User: The target is a DUF2073 domain-containing protein from Acidianus: MKEEIFLARDKCDLKTKMRECELIDLDKIYGLQETKHADLLLNCGELVIIIEETSTMRSADVTQIISTIDNLMKDKEKYGIRTDPKKYIGIVHSNSRVDSIGIKFLHSKTKGKMILNIANCCDDLPKKIRKYFSK

The starting minibinder is: NLVNVSFILVEIRIENPDLSSSKISSIKRQLESFFSERYKGTDVDFQVFQDRDKKSGDPIYLIQLEPDDDSKKLSKDYDIKLDVN

Predicted starting complex, target first:
């Protein structure tokens, strides 16, 4: 799990491609806690993005992202967030397959300040994120 | 500037669990071509996902439509002809 997170982070070069944001490994925040959580936090000020890296996207990945966003909303300082974000984006970054039940679940949970989406490769990830800034 | 986003999810199921992998891929490309032409010249993005129904084995296609700022331009009704042979 930790090895997969670092490989995807380095392979996708997200830190360089999103230099205006702070990229944080959520393992550094949760430490040795047994609480399941998403992999990455990208703090862009008014926009906060939570990313789960997986090979096959399933409903459990969506649940993990939602739980992480909910915890973040309740205790922003724990995550180093000093702003009042207008939107919280959850992205499942899938390197292989997506489960149709998982996609439907993801869409059923998108509402309000929480927006959920899927990215399917390294190039797609920053592309999807940047759309939330500029349109 | 932050964007308000609403998605439309279009589901297509082919009632044929024995459809070959090459035909499944061909249908995905036909859907991609259809939505690319339908929203040509717009800021509407789409993504086509493929899976199989766990009970029947039927191919399922989910088309996620991501609107521009004028989400009113999205349709939920489409007349699509697919070559499944």

Where do they meet?

Reply: Three binder strands lie across the target's helix bearing Ile103, Lys104 and His107 and its strand from Ile115 to Ile118. The binder's N-terminal loop runs beside the target's Tyr132. All structures and changes in binding here are predictions, not measurements.

User: What happens with binder Leu2 to Ala and Ile60 to Leu?

Reply: Computed binding holds level, so the starting design remains the incumbent, the best so far. Ala2 gives up packing against the target's Leu47, Lys86 and Lys87, apparently at little cost. Either residue at 60 only grazes target Ser100.

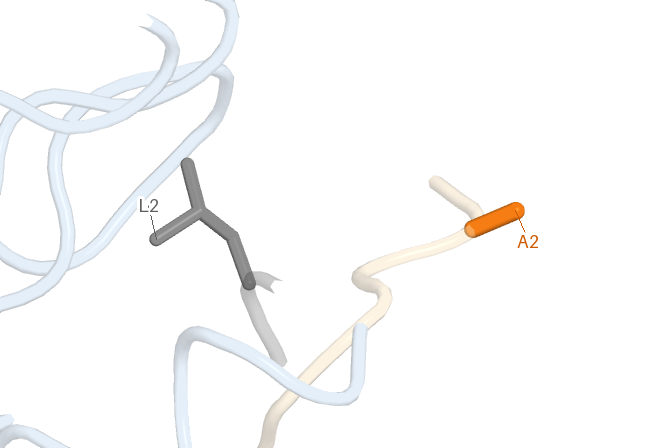
Leu2 to Ala, with the old binder overlaid on the new pose, the old side chain gray and the new orange; target residues, blue elsewhere, are too distant to draw. Dashes in these pictures mark polar contacts in a single prediction; the text counts only contacts that most of the models share.

User: Leu9 to Trp?

Reply: This mutant ranks lower. Leu9 sits against the target's Ile103, Lys104 and His107, and with Trp no reliable pose emerges. The large ring may not fit against the helix.

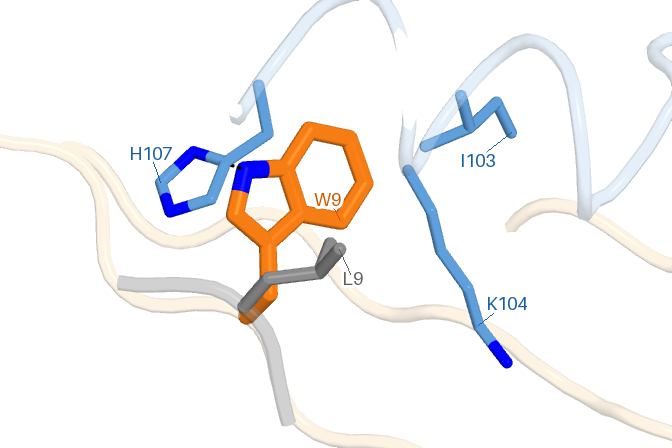
Leu9 to Trp, with target Ile103, Lys104 and His107.

User: Asn1 to Gly?

Reply: The ranking hardly moves. Both residues only brush the target's C-terminal end around Phe133, so there is little to lose.

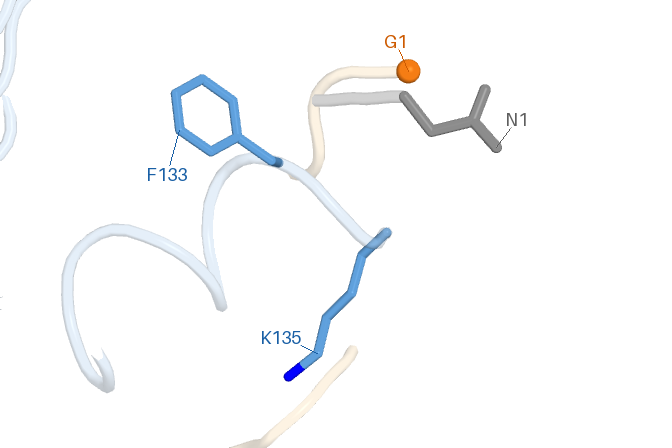
Asn1 to Gly, with target Phe133 and Lys135.

User: Leu9 to Glu with Asp51 to Leu?

Reply: Computed binding goes down sharply. The pose becomes uncertain. Glu puts a charge where Leu9 packs on the helix, and Leu cannot make Asp51's hydrogen bonds to target Ser100. Either could be responsible.

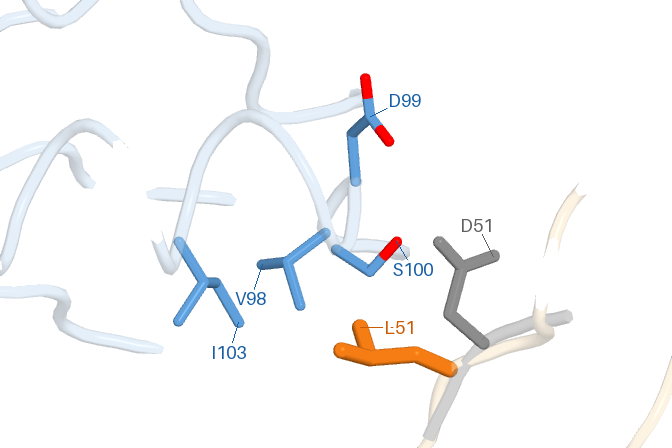
Asp51 to Leu, with target Val98, Asp99, Ser100 and Ile103.

User: And Asp51 to Leu alone?

Reply: It ranks far lower too. Again there is no dependable pose. Asp51 bonds to both the side chain and backbone of the target's Ser100, which probably outweighs any repulsion from target Asp99 nearby.

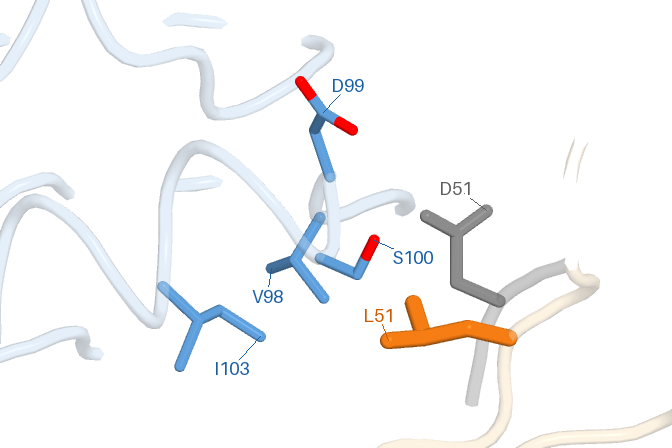
Asp51 to Leu, with target Val98, Asp99, Ser100 and Ile103.

User: Val3 to Phe?

Reply: Computed binding is about the same. Val3's backbone hydrogen bond to target Tyr132 disappears, Phe finds no lasting partner, and binder Leu2 and Val5 lose some packing. This loop seems to contribute little here.

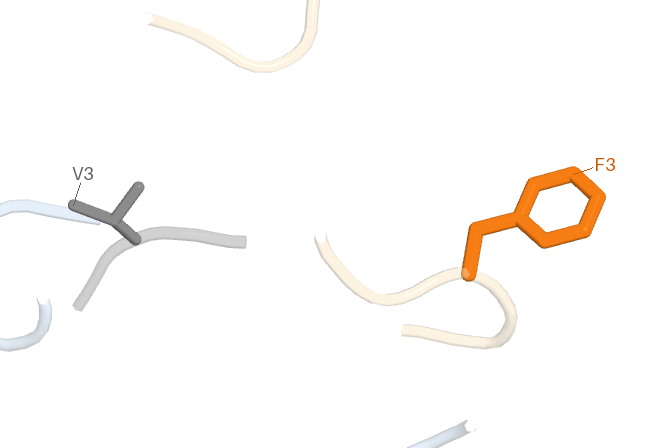
Val3 to Phe, with the old binder overlaid on the new pose and no target residue in range.

User: Asn1 to Gly together with Phe7 to Gln?

Reply: Computed binding goes up, making this the incumbent. Phe7 packs on the target's His107, Thr110, Ile115 and Asn117. Gln stays against His107 and hydrogen-bonds to Asn117 and the Leu116 backbone, while Gly1 gains a backbone bond with target Ser134. Since Gly1 alone is neutral, the likelier cause is Gln's amide satisfying polar groups that a ring cannot, though the two may cooperate.

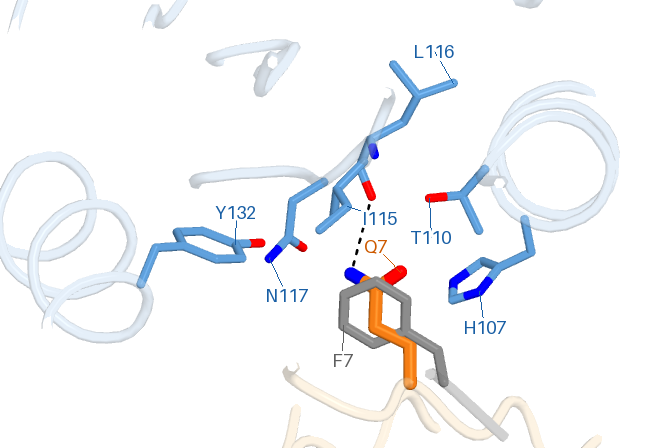
Phe7 to Gln, with target residues including His107, Leu116 and Asn117.

User: Val5 to Gln, Lys54 to Trp and Asp68 to Asn?

Reply: Together they rank lower. Gln5 loses most of valine's packing on target Tyr132, and binder Val3's backbone bond to that tyrosine goes too. Trp54 rests on target Ile101 as Lys does, and position 68 stays marginal. Loosening around Tyr132 is plausible, but no replacement is isolated.

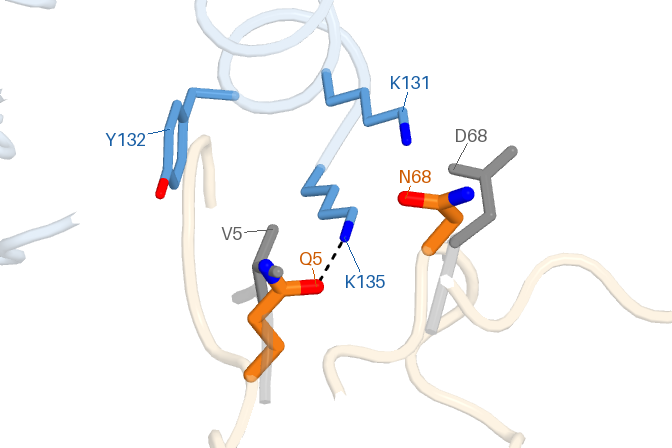
Val5 to Gln and Asp68 to Asn, with target Lys131, Tyr132 and Lys135.

User: Leu9 to Gln and Glu11 to Asp?

Reply: Computed binding goes down steeply. No trustworthy pose remains. Gln makes a hydrophobic contact polar, and the shorter Asp may fall short of Glu11's salt bridge partner, target Lys104. Their shares cannot be separated.

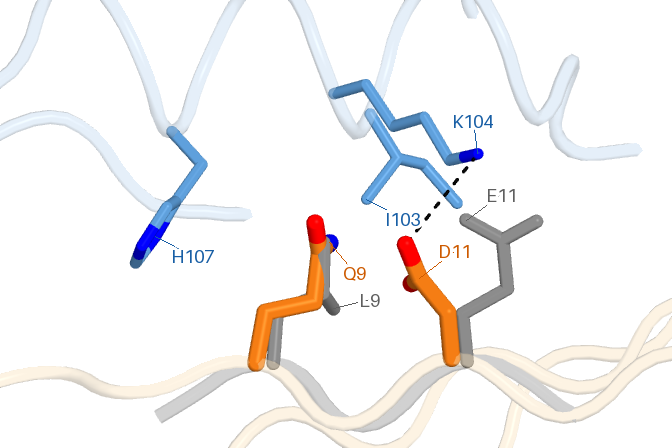
Leu9 to Gln and Glu11 to Asp, with target Ile103, Lys104 and His107.

User: Leu62 to Asn?

Reply: The mutant ranks much lower. Leu62 covers the target's Ser100, Ile103 and Lys104, and with Asn the pose is unresolved. This incumbent seems to depend on that nonpolar packing.

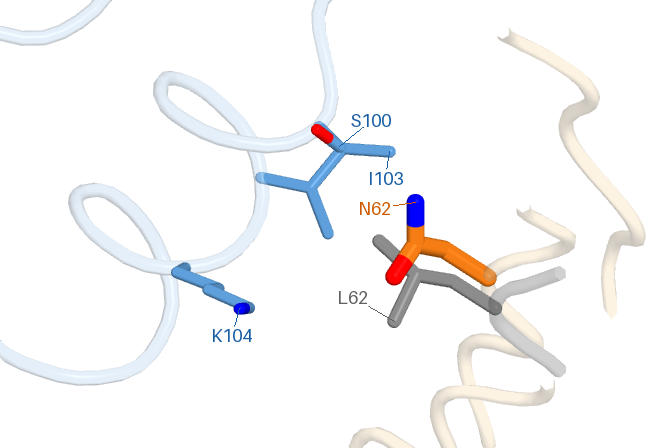
Leu62 to Asn, with target Ser100, Ile103 and Lys104.

User: Gln64 to Leu?

Reply: Computed binding goes up greatly, and this becomes the incumbent. Gln64's hydrogen bonds to the target's His107 and Asn117 give way to light contact with those residues, Leu106 and Ile118. Binder Gln7 now bonds to His107 and packs on Thr110, and binder Asp45 switches its salt bridge from target Lys127 to Lys128. Leucine may suit the partly hydrophobic surroundings and free His107 for Gln7, although its own slight contacts hardly explain the gain.

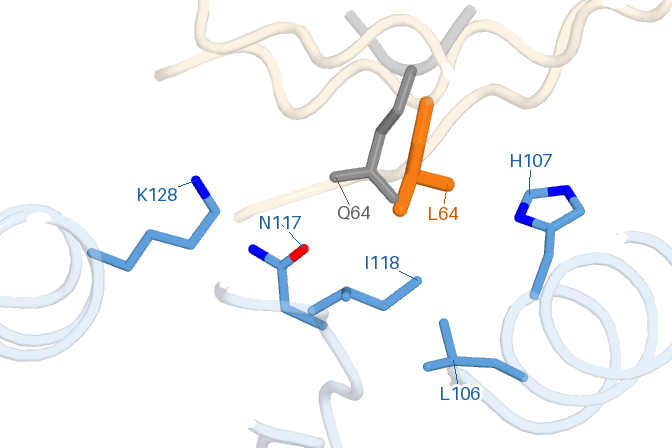
Gln64 to Leu, with target Leu106, His107, Asn117, Ile118 and Lys128.

User: What does Leu62 to Asn do in this incumbent?

Reply: This time the ranking is essentially unchanged. Asn keeps only the packing on target Ile103, which binder Leu9 now also touches. Leu64 is the sole difference between the two backgrounds, so it apparently steadies the interface enough to tolerate the loss.

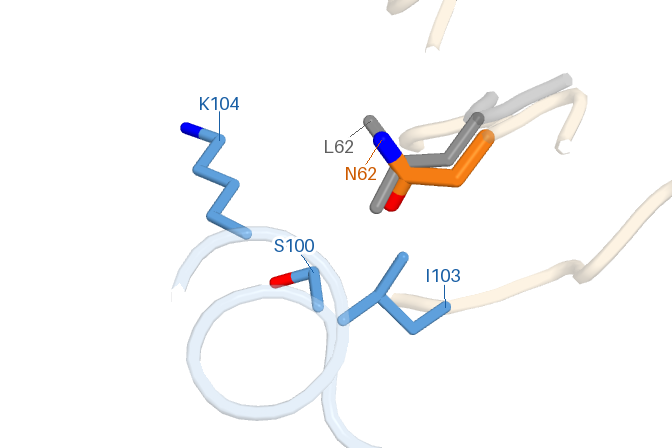
Leu62 to Asn, with target Ser100, Ile103 and Lys104.

User: Phe49 to Asn?

Reply: Down goes computed binding. Phe49 spans the target's Val98, Ile103 and Ile118, but Asn misses Ile118, and binder Gln47 loses its hydrogen bonds to the target strand. This hydrophobic patch probably needs a large nonpolar cover.

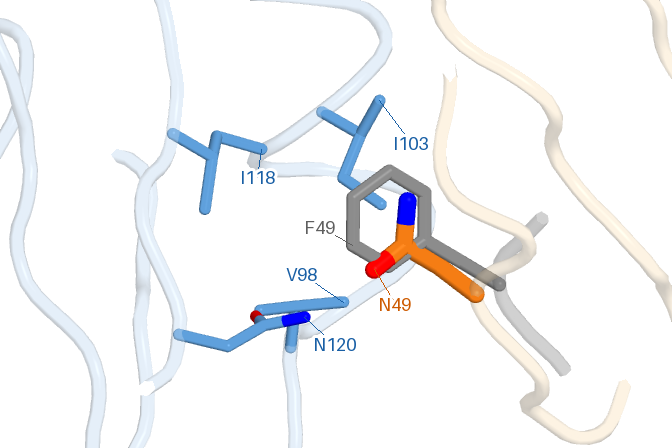
Phe49 to Asn, with target Val98, Ile103, Ile118 and Asn120.

User: Lys54 to Asn with Leu64 to Val?

Reply: The pair ranks lower. Asn54 drops the salt bridge that Lys makes with target Asp99 in this incumbent. The shorter Val64 only grazes target Ile103, and binder Gln47 lets go of target Asn117. Lost charge or lost reach could each account for it.

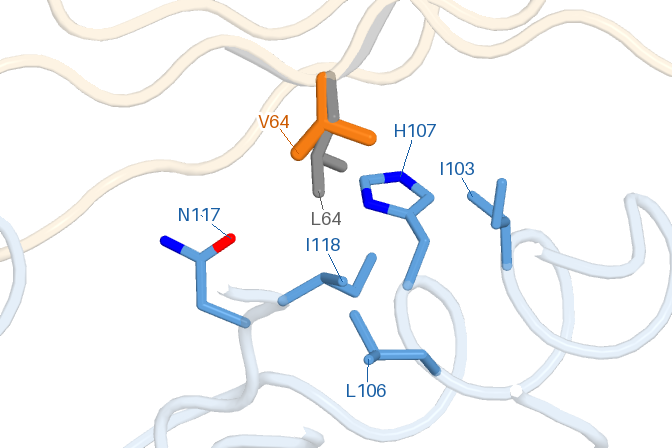
Leu64 to Val, with target Ile103, Leu106, His107, Asn117 and Ile118.

User: Leu2 to Ile, Arg13 to Ile and Ser71 to Asn?

Reply: Computed binding stays level. Ile2 loses leucine's packing on the target's Glu46, Lys86, Lys87 and Phe133, again without evident cost. Positions 13 and 71 have no stable target partner before or after.

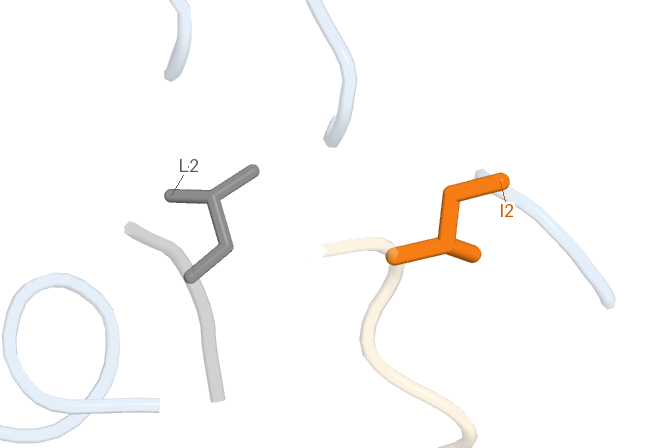
Leu2 to Ile, with the old binder overlaid on the new pose and no target residue in range.

User: Leu2 to Ile with Leu62 to Asn?

Reply: It ranks alongside the incumbent. Here Ile2 keeps leucine's contacts, while Asn62 again shares target Ile103 with binder Leu9. Whether position 2 touches the target seems to matter little.

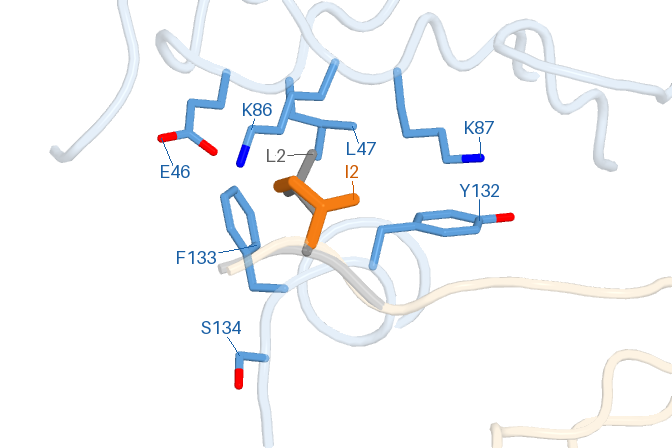
Leu2 to Ile, with target residues including Glu46, Lys86, Lys87 and Phe133.

User: Gln47 to Phe and Leu64 to Phe?

Reply: Computed binding goes down heavily. Phe47 packs on the target's Ile118 and Lys128 but forfeits hydrogen bonds to Asn117 and the Ile118 backbone. Phe64 meets target Leu106, and binder Gln7 loses its hold on target His107. The rings may crowd out the polar network, though neither is tested alone.

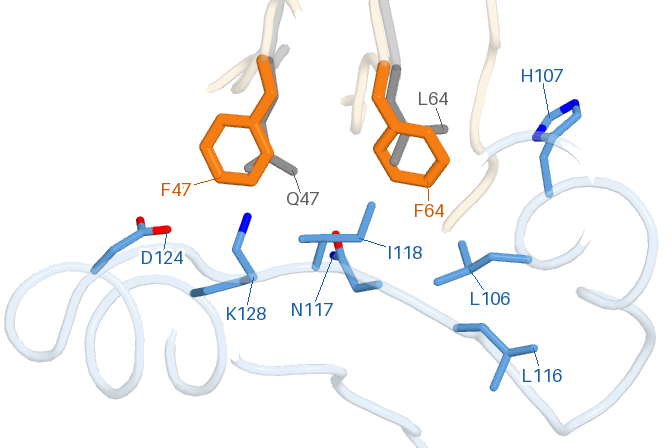
Gln47 to Phe and Leu64 to Phe, with target residues including Leu106, His107, Asn117, Ile118 and Lys128.

User: Asp70 to Lys?

Reply: There is no appreciable change in rank. Neither side chain engages the target steadily. Binder Asp69 gains packing on the target's tail while binder Leu2 and Val5 lose some elsewhere.

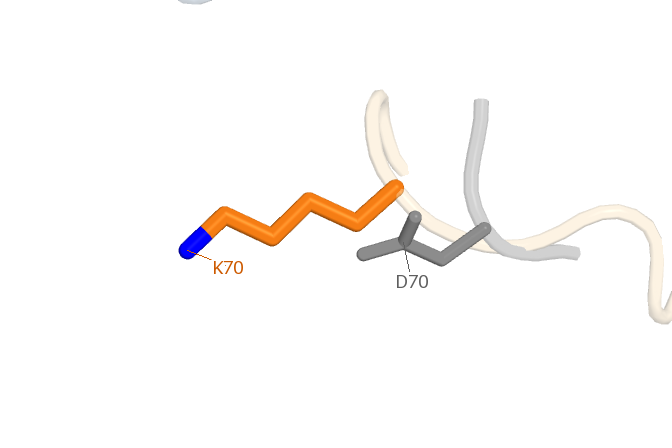
Asp70 to Lys, with no target residue in range.

User: Leu2 to Ile, Tyr61 to Phe and Pro67 to Ala?

Reply: This mutant ranks higher and takes over as incumbent. Ile2 keeps leucine's packing except on target Lys86, and binder Leu9 regains target Ile103. Positions 61 and 67 make no steady target contact either way. The contacts do not explain the gain; with Ile2 appearing in neutral mutants, an indirect effect through the binder's third strand is possible.

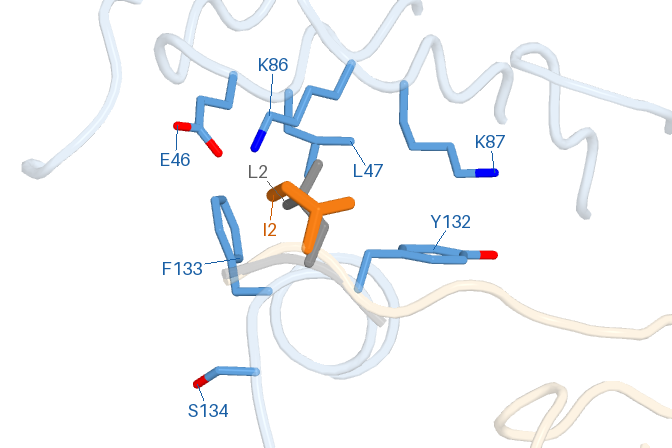
Leu2 to Ile, with target residues including Glu46, Lys86, Lys87 and Phe133.

User: Which design ranks highest overall?

Reply: That last mutant: GIVNVSQILVEIRIENPDLSSSKISSIKRQLESFFSERYKGTDVDFQVFQDRDKKSGDPIFLILLEADDDSKKLSKDYDIKLDVN

It carries Gly1, Ile2, Gln7, Phe61, Leu64 and Ala67. Its computed binding is far above the start's, with a confidently predicted interface.

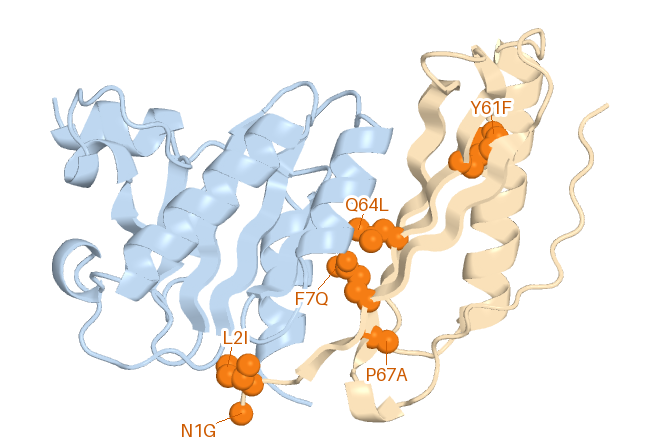
The final complex, with the target pale blue, the binder pale orange and side chains that differ from the start as orange spheres.

User: What does this target want from a binder?

Reply: The predictions favor nonpolar cover around the target's Ile103, from binder Leu9, Phe49 and Leu62, with Leu rather than Gln at 64. Position 62 tolerates Asn only with Leu64 present.

Around that cover they favor polar partners: binder Asp51 for target Ser100, Gln7 for target His107 and the Leu116 backbone, and Gln47 for target Asn117 and the Ile118 backbone. Binder Glu11 facing target Lys104 and Val5 on target Tyr132 also look worth keeping, though the evidence for these and both glutamines comes from combined replacements.

They disfavor Leu at binder position 51, Asn at 49, Trp and possibly polar residues at 9, and paired rings at 47 and 64. Binder positions 1 to 3 and 70 appear forgiving.